The target was NTP pyrophosphohydrolase.

Target sequence: MTRMFATWTVGAELGHADGFDWEQTPDSVVAELARRLTDPRVLDGRTFFSCGVWALPEGADNITEVAADDPARATYMQVGGRCTDLVLEVRVTDEEGYSHYAVAREPVGDPGAWTELSWDAGGGSTCTVRCHPEEVLTGEQAVPFFRDYVLRGALPRPELLRRIDV

Starting binder sequence: SERKYEVSVKVIAEILDPKVDPEDVKKDAEKAAEFLKPFLKEKAGMFYEAFKEVNKTRKDLEEKYPGAKVTIKASIERLN

A model of the two together, with the target as the first chain:
């Protein structure tokens, strides 16, 4: 069986989990990501605070077959938070380097306006990211971005992207 | 050149057992923050890898000092 994608749903106390034990299609990957992104019992910001997807290189059946320094392992779409309040990010890595973007649901109106999202990092510890208000999404708002990414390999429109890494 | 974001790490230790030397805990907490800050700068790209180390560091300190409760506050500000 040939797989095209690997996914994760992870928390501070839990290991990496790839949720496909059965035949994968691009549509089934999107459906599974949508379920995880919108189910508060899954993405609750405590037990699980992140999920995401890699496109696997040809011939790889899971992410563990991809070398840690392979650009494909550093090319992904991810969320952090919970299904009601999350940040969405995409990282693209190739031979020329990498770019990492925060994704907004609509163009940022005031670049000086900031808010924070926090989630549980284990044992009462917290991890906090700072973002623009337009960069706080619901899981339902994140689904179309994952759909475009999985089905077409497409990034969000440039006006929705804020480059973070240099 | 360096990445354009800020990382702050604060390690808080509450001493619950008076037999625990607070100077020893403070020294090790400062070392933990000094380790985590550059680590998080390097790994800030992927949430899981970045924040898994925060929890491991907290656990390691509590195992070394069972009479202390350790909390780590980590913040990543991406200023572009």
């Amino acid at each position: 069986m040939t797989r095209m994608f690997a996914t994760w749903t992870v928390g501070a106390e839990l290991g990496h989990a790839d949720g496909f034990d059965w035949e994968q299609t691009p549509d089934s990957v999107v459906a599974e990501l949508a379920r995880r992104l919108t189910d508060p019992r899954v993405l609750d910001g405590r037990t699980f605070f992140s999920c995401g997807v890699w496109a696997l290189p040809e011939g790889a059946d899971n992410i563990t077959e991809v070398a840690a320094d392979d650009p494909a392992r550093a090319t992904y779409m991810q969320v952090g938070g919970r299904c009601t309040d999350l940040v969405l990010e995409v990282r693209v890595t190739d031979e020329e380097g990498y770019s990492h973007y925060a994704v907004a649901r609509e163009p940022v109106g005031d670049p000086g306006a900031w808010t924070e999202l926090s989630w549980d990092a284990g044992g009462g510890s917290t991890c906090t990211v700072r973002c623009h208000p337009e960069e706080v999404l619901t899981g339902e708002q994140a689904v179309p971005f994952f759909r475009d990414y999985v089905l077409r390999g497409a990034l969000p429109r440039p006006e929705l992207l804020r480059r973070i890494d240099v | 050149s360096e990445r354009k974001y800020e990382v702050s790490v604060k390690v808080i230790a509450e001493i619950l057992d008076p037999k625990v030397d607070p100077e020893d805990v403070k020294k090790d907490a400062e070392k933990a923050a000094e380790f985590l800050k550059p680590f998080l700068k390097e790994k800030a790209g992927m949430f899981y890898e970045a924040f898994k180390e925060v929890n491991k560091t907290r656990k390691d300190l509590e195992e070394k000092y069972p009479g202390a409760k350790v909390t780590i506050k980590a913040s990543i500000e991406r200023l572009n």

All structures and binding outcomes described here were predicted by computer rather than measured.

The first candidate changed binder Tyr5 to Val, in the first strand, where the tyrosine had only grazed target Asp165. Predicted binding was much stronger, and this candidate became the parent. Val5 made no steady target contact, but the binder shifted: its Arg3 gained contact with target Val166 and its Phe47 with target Ser50, while its Phe51 and Arg58 lost some contacts. The benefit was probably indirect, with the smaller side chain letting the binder settle differently.

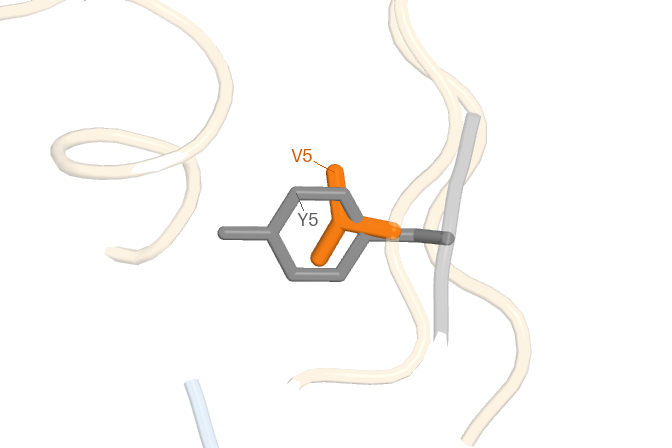
Tyr5 to Val, with the old side chain in gray and the new in orange; target residues, blue in other close-ups, were too distant to draw. Throughout, dashed lines are the polar contacts of just the one model drawn; some don't hold up in repeat predictions, and the text doesn't count them.

Next came Phe51 to Tyr together with Lys73 to Trp. In the parent, Phe51 on the second helix lay against target Phe49, and Lys73 on the second strand against target Gly124. The pair was predicted to be neutral and was not kept. Tyr51 added contact with target Ala121, and Trp73 hydrogen-bonded to the backbone of target Gly123. Lost contacts with target Thr126 and Cys127 may have offset these additions.

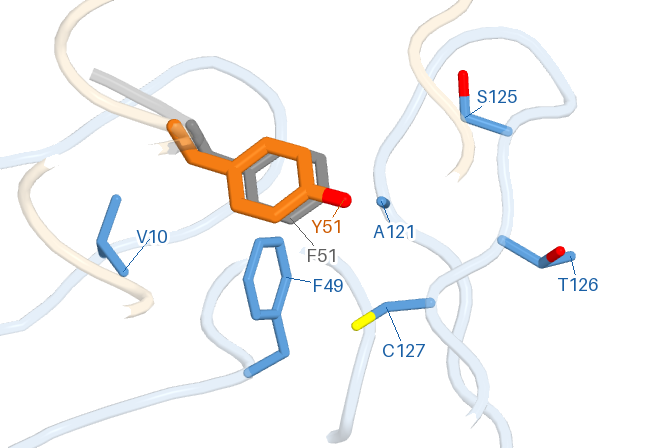
Phe51 to Tyr, with target Phe49, Ala121 and Cys127 among the residues shown.

Binder Ile76, whose backbone hydrogen-bonded to those of target Thr126 and Thr128, was swapped to Leu. Expected affinity was essentially unchanged, so the parent stayed. Leucine made the same bonds, consistent with strand pairing that relied on the main chain and accepted either hydrophobic side chain.

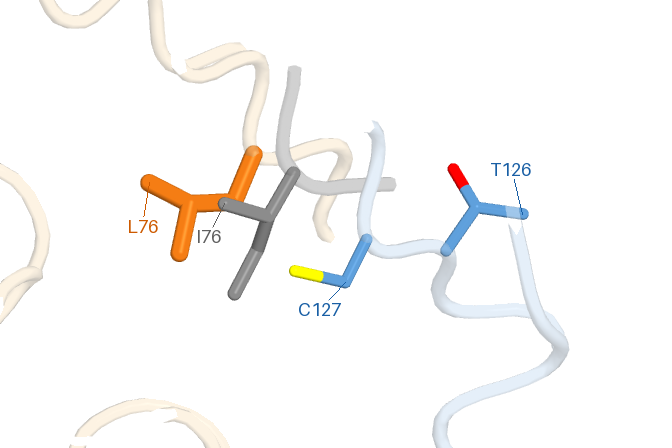
Ile76 to Leu beside target Thr126 and Cys127.

Gly45 to Val was combined with Glu49 to Trp. The loop glycine had bonded through its backbone to target Tyr76 and Gln78, while the glutamate had no steady partner on the target. The swaps were predicted to destabilize the complex and were dropped. Val45 reached target Val166 but lost the Tyr76 bond, Trp49 found no lasting contact, and binder Phe47 and Tyr48 lost some packing. A branched residue may have distorted the loop, although the two swaps were not separated.

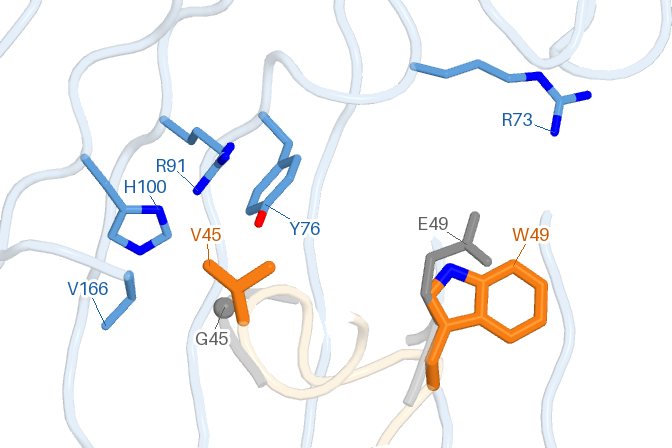
Gly45 to Val and Glu49 to Trp, near target Arg73, Tyr76, Arg91 and Val166.

Near the binder's C terminus, Arg78 to His was paired with Leu79 to Lys. Arg78 had formed a salt bridge with target Glu89, paired its backbone with target Thr128 and Arg130, and touched target Val129 and Val166. The Leu79 backbone had also bonded to Arg130. This candidate was expected to be a far weaker binder and was set aside. His78 rested against target Ile164 and Val166 without the salt bridge or strand pairing, and Lys79 had no steady contact. Losing those polar links probably accounted for the decline.

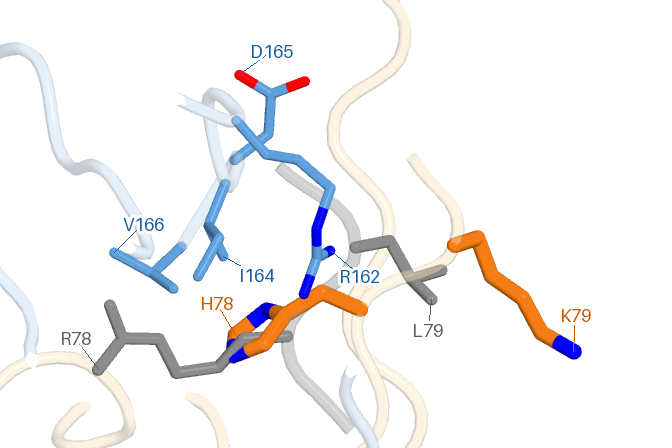
Arg78 to His and Leu79 to Lys, with target Arg162, Ile164, Asp165 and Val166.

Another candidate carried Lys4 to Asp and Arg78 to Glu. Lys4 had only brushed target Asp165, whereas Arg78 held the bridge to target Glu89. The pair was expected to reduce affinity sharply, and the parent was retained. In a shifted pose, Glu78 bridged to target Arg162 instead and no longer paired with target Thr128, while Asp4 made no steady contact. A negative charge was plausibly unsuited to the site beside Glu89, though the swap at position 4 may have contributed.

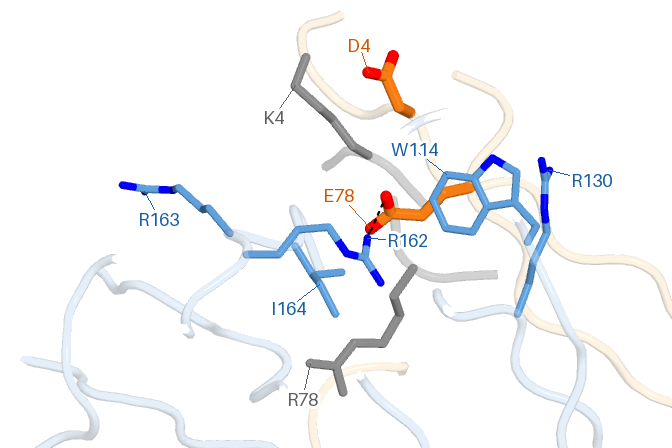
Arg78 to Glu and Lys4 to Asp, with target Arg130, Arg162 and Ile164 among those drawn.

Phe47 to Ser was tested with Leu79 to Tyr. The binder's phenyl ring had nestled among target Ser50, Gln78, Val79, Gly80, Val87, Trp119 and Cys127, and the Leu79 backbone had bonded to target Arg130. Predicted binding was far weaker, and neither swap was kept. Ser47 merely skimmed target Tyr76 and Gln78, the binder moved, and Tyr79 lay against target Trp114 and Arg130. The likeliest cause was that a small polar side chain left a largely hydrophobic pocket empty, but that swap was not tested alone.

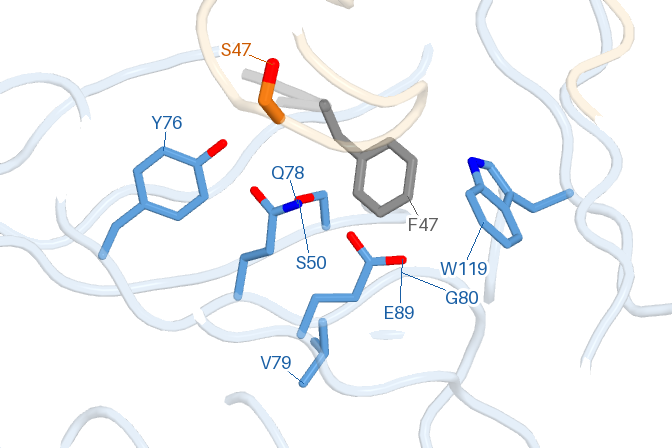
Phe47 to Ser amid target Ser50, Gln78, Val79, Gly80 and Trp119.

The following candidate joined Arg3 to Lys with Ser75 to Asp. Arg3 had touched target Val166 and bonded to its backbone, and Ser75 had hydrogen-bonded to target Thr126. Together they were predicted to stabilize the complex, making this the new parent. Lys3 preserved the Val166 contacts, and Asp75 bonded to the Thr126 backbone. Binder Glu49 gained a salt bridge with target Arg73, and binder Met46 traded target Trp8 and Trp54 for Arg91. The gain may have come from these wider adjustments and could not be assigned to either swap.

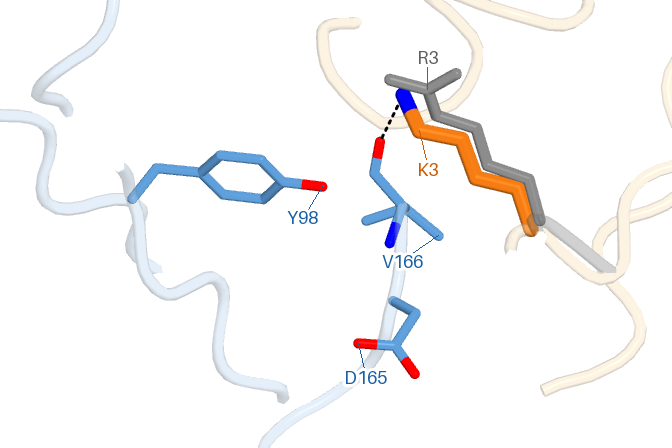
Arg3 to Lys next to target Tyr98, Asp165 and Val166.

Met46 to Asn altered a binder loop residue that had leaned on target Ala74, Tyr76 and Arg91. The swap was predicted to be neutral and was not adopted. Asn46 touched target Trp8 and Tyr76, and the binder's N terminus gained hydrogen bonds, but its Arg58 lost a salt bridge with target Glu13. A long hydrophobic side chain seemed unnecessary here.

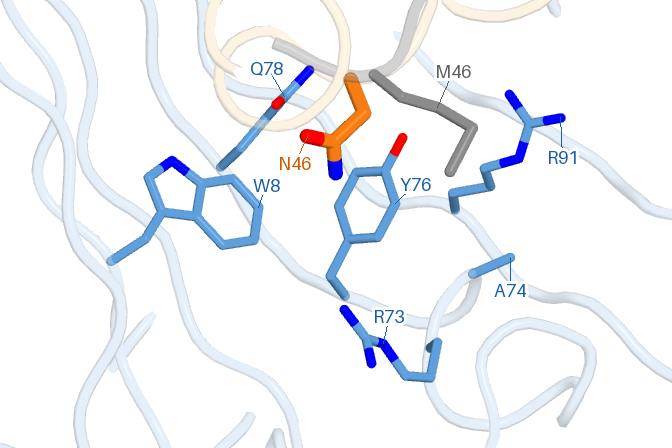
Met46 to Asn, with target Trp8, Ala74, Tyr76 and Arg91 nearby.

On the binder's second helix, Asn55 to Phe replaced a residue in glancing contact with the target stretch from Gly11 to Gly15. Predicted binding hardly moved, and the parent stood. The ring only grazed target Leu14, so its extra hydrophobic surface apparently went unused.

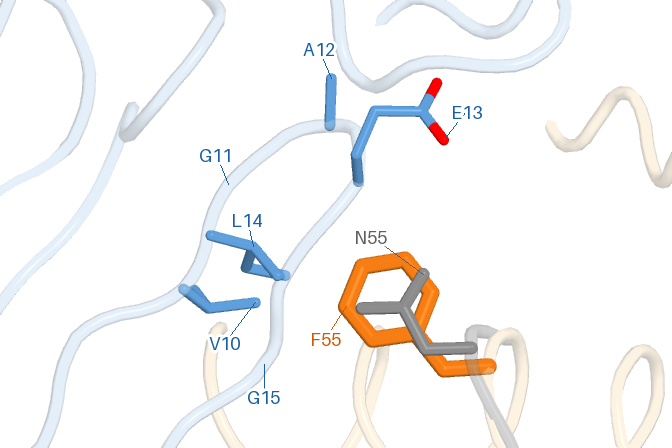
Asn55 to Phe alongside target Val10 through Gly15.

Asn55 to Phe was then combined with Ile72 to Ser. Asn55 had lain loosely along the same target stretch, and the Ile72 backbone had bonded to target Ser125. The combination was predicted to be strongly deleterious and was discarded. The binder could not be placed reliably, leaving no new contacts to interpret. Since Phe55 alone had been neutral, suspicion fell on Ser72, at least in this pairing. Isoleucine may have supported the binder's fold and kept its strand in position.

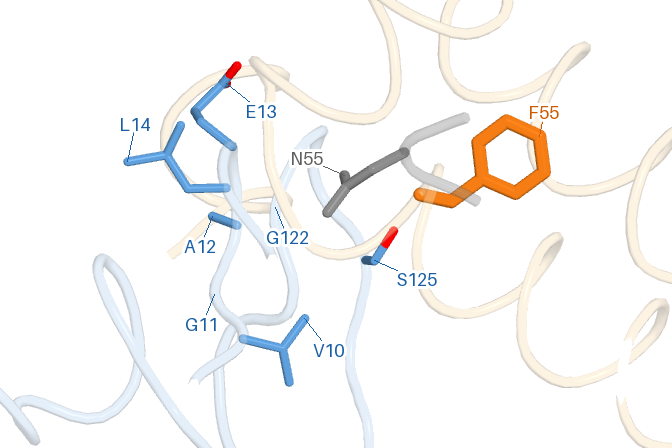
Asn55 to Phe, overlaid on the parent's pose near target Val10 through Leu14, Gly122 and Ser125.

Phe47 to Trp and Tyr48 to His changed adjacent binder aromatics. Phe47 had occupied the pocket around target Gln78 and Trp119, while Tyr48 had rested on target Trp8, His16, Ala17 and Trp54. The candidate was expected to bind about as well as the parent, which remained in place. Trp47 additionally reached target Val87, Glu89 and Val129, whereas His48 touched just target Trp8 and Gly15. Either both rings were tolerated, or fuller packing at one position balanced thinner packing at the other.

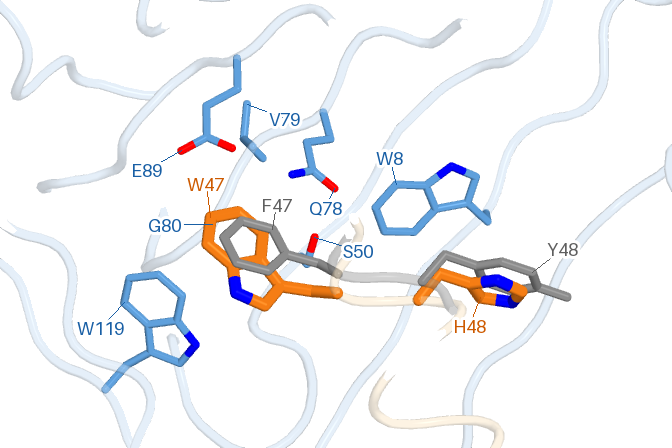
Phe47 to Trp and Tyr48 to His, with target Trp8, Gln78, Glu89 and Trp119 among those shown.

Binder Thr71, which sat against target Gly123, was changed to Asn. No clear change in affinity was predicted, and the swap was left out. Asn71 kept the contact and added a hydrogen bond to the Gly123 backbone. Such a bond may have gained little over the bonds to water that it replaced.

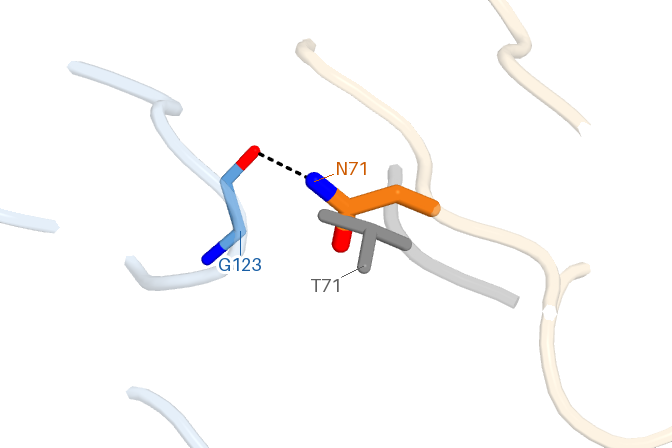
Thr71 to Asn beside target Gly123.

Lys52 to Gly came with Asn55 to Leu. Lys52 had placed its positive charge near target Arg73, and Asn55 had only skirted target Gly11 through Gly15. These swaps were expected to enhance affinity, and both passed into the parent. Leu55 settled against target Glu13 and Leu14, and Gly52 lightly touched target Val10, although binder Glu49 lost its bridge to Arg73. Relief of charge repulsion, a closer fit from leucine than from asparagine or phenylalanine, or both could have explained the gain.

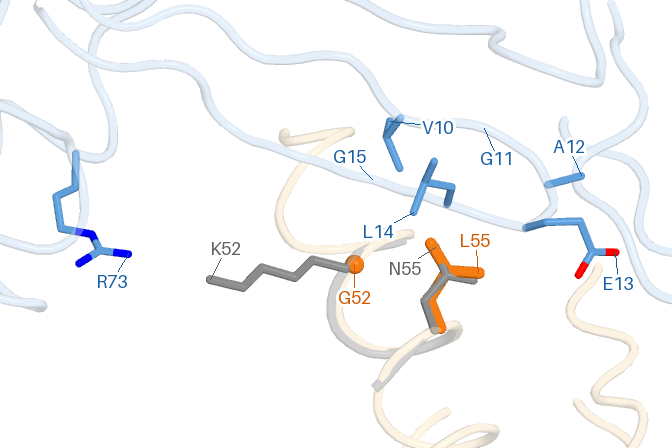
Lys52 to Gly and Asn55 to Leu, with target Val10 through Gly15 and Arg73.

In the binder's second strand, Ile72 to Val accompanied Asp75 to Ser. The Ile72 backbone had bonded to target Ser125, and Asp75 to the backbone of target Thr126. Predicted stability of the complex was about the same, so the parent was unchanged. Val72 kept its bond, and Ser75 barely reached Thr126, but binder Ala74 gained backbone pairing with that residue. Valine, branched and hydrophobic like isoleucine, seemed to serve at position 72 where serine had not, and Asp75 appeared dispensable in this setting.

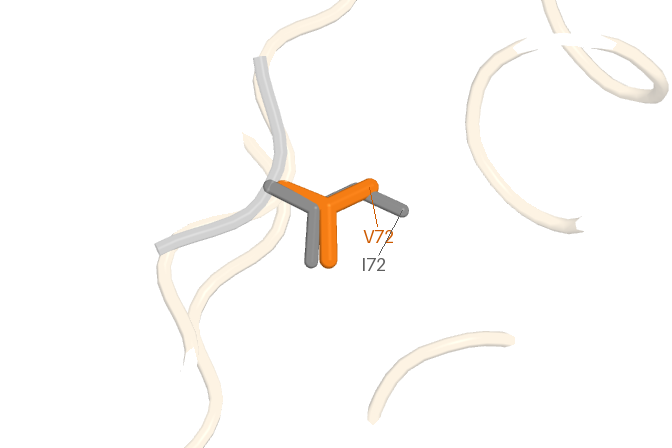
Ile72 to Val, with no target residue near enough to draw.

Asn80 to Asp changed the binder's terminal residue, which had hydrogen-bonded to target Arg162 and Asp165. This was predicted to be neutral and was not carried forward. Asp80 kept both bonds and added contact with target Ile164, but its negative charge near Asp165 may have cancelled any benefit.

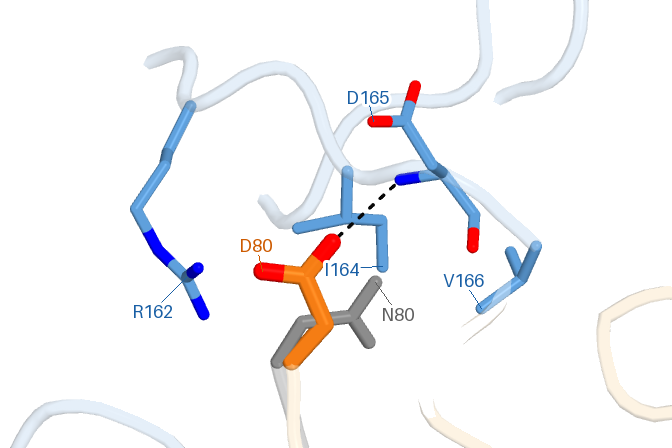
Asn80 to Asp among target Arg162, Ile164, Asp165 and Val166.

Phe47 to Thr was paired with Tyr48 to Leu. Phe47 had contacted target Ser50, Gln78, Val79, Gly80 and Trp119, and Tyr48 the patch around target Trp8 and Trp54. Predicted binding was much weaker, and the candidate was dropped. Thr47 hydrogen-bonded to Gln78 but retained packing only with Ser50, while Leu48 still covered much of its patch. As with Ser47, an underfilled pocket was the probable cause, though the second swap could not be excluded.

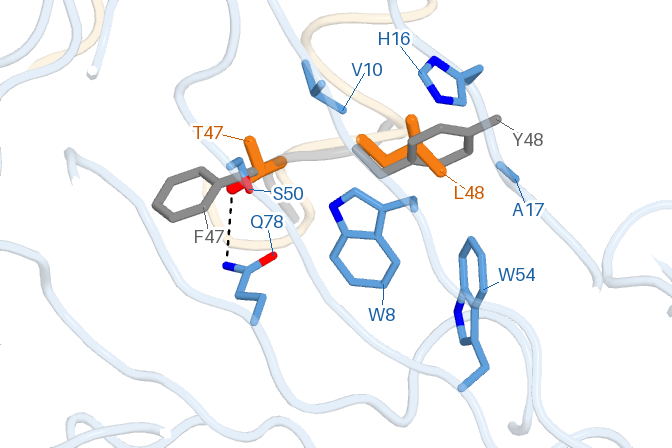
Phe47 to Thr and Tyr48 to Leu, near target Trp8, His16, Ser50, Trp54 and Gln78.

The best design overall carried Arg3 to Lys, Tyr5 to Val, Lys52 to Gly, Asn55 to Leu and Ser75 to Asp. Its interface was modelled with confidence, and it was expected to be a far stronger binder than the starting sequence.

Final binder sequence: SEKKVEVSVKVIAEILDPKVDPEDVKKDAEKAAEFLKPFLKEKAGMFYEAFGEVLKTRKDLEEKYPGAKVTIKADIERLN

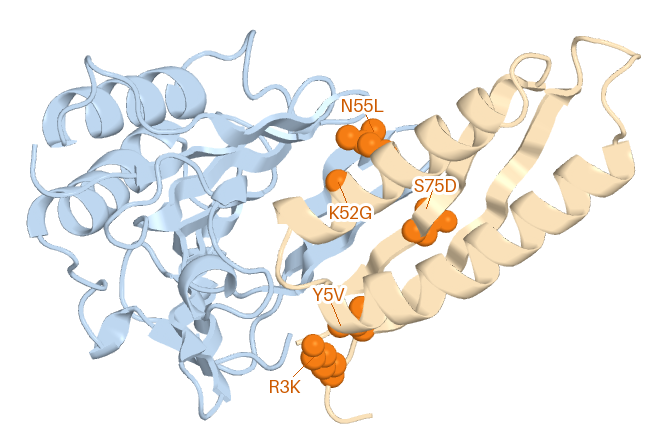
The whole final complex, with the target in pale blue, the binder in pale orange and side chains that differ from the start as orange spheres.

Against this target, the predictions favored a large aromatic at binder position 47, Phe or Trp, filling the pocket lined by target Ser50, Gln78, Val79, Gly80 and Trp119. They also favored a binder strand running along target Ser125 to Arg130, with a branched hydrophobic residue at position 72 and Arg78 reaching target Glu89. Binder Gly45, bonded to target Tyr76 and Gln78, and binder Tyr48, against target Trp8 and Trp54, completed this core. Around it, the preferred binder had Val rather than Tyr at position 5, Gly52 together with Leu55 by target Glu13 and Leu14, and Lys3 together with Asp75. Binder positions 46, 71, 76 and 80 tolerated the single swaps tried.

The features to avoid, inferred from paired swaps, were small polar residues at binder positions 47 or 72, replacement of Arg78, and possibly branching at position 45 or a positive charge beside target Arg73. An extra hydrogen bond or contact at the rim did little for predicted binding compared with keeping the pocket filled and the strand paired.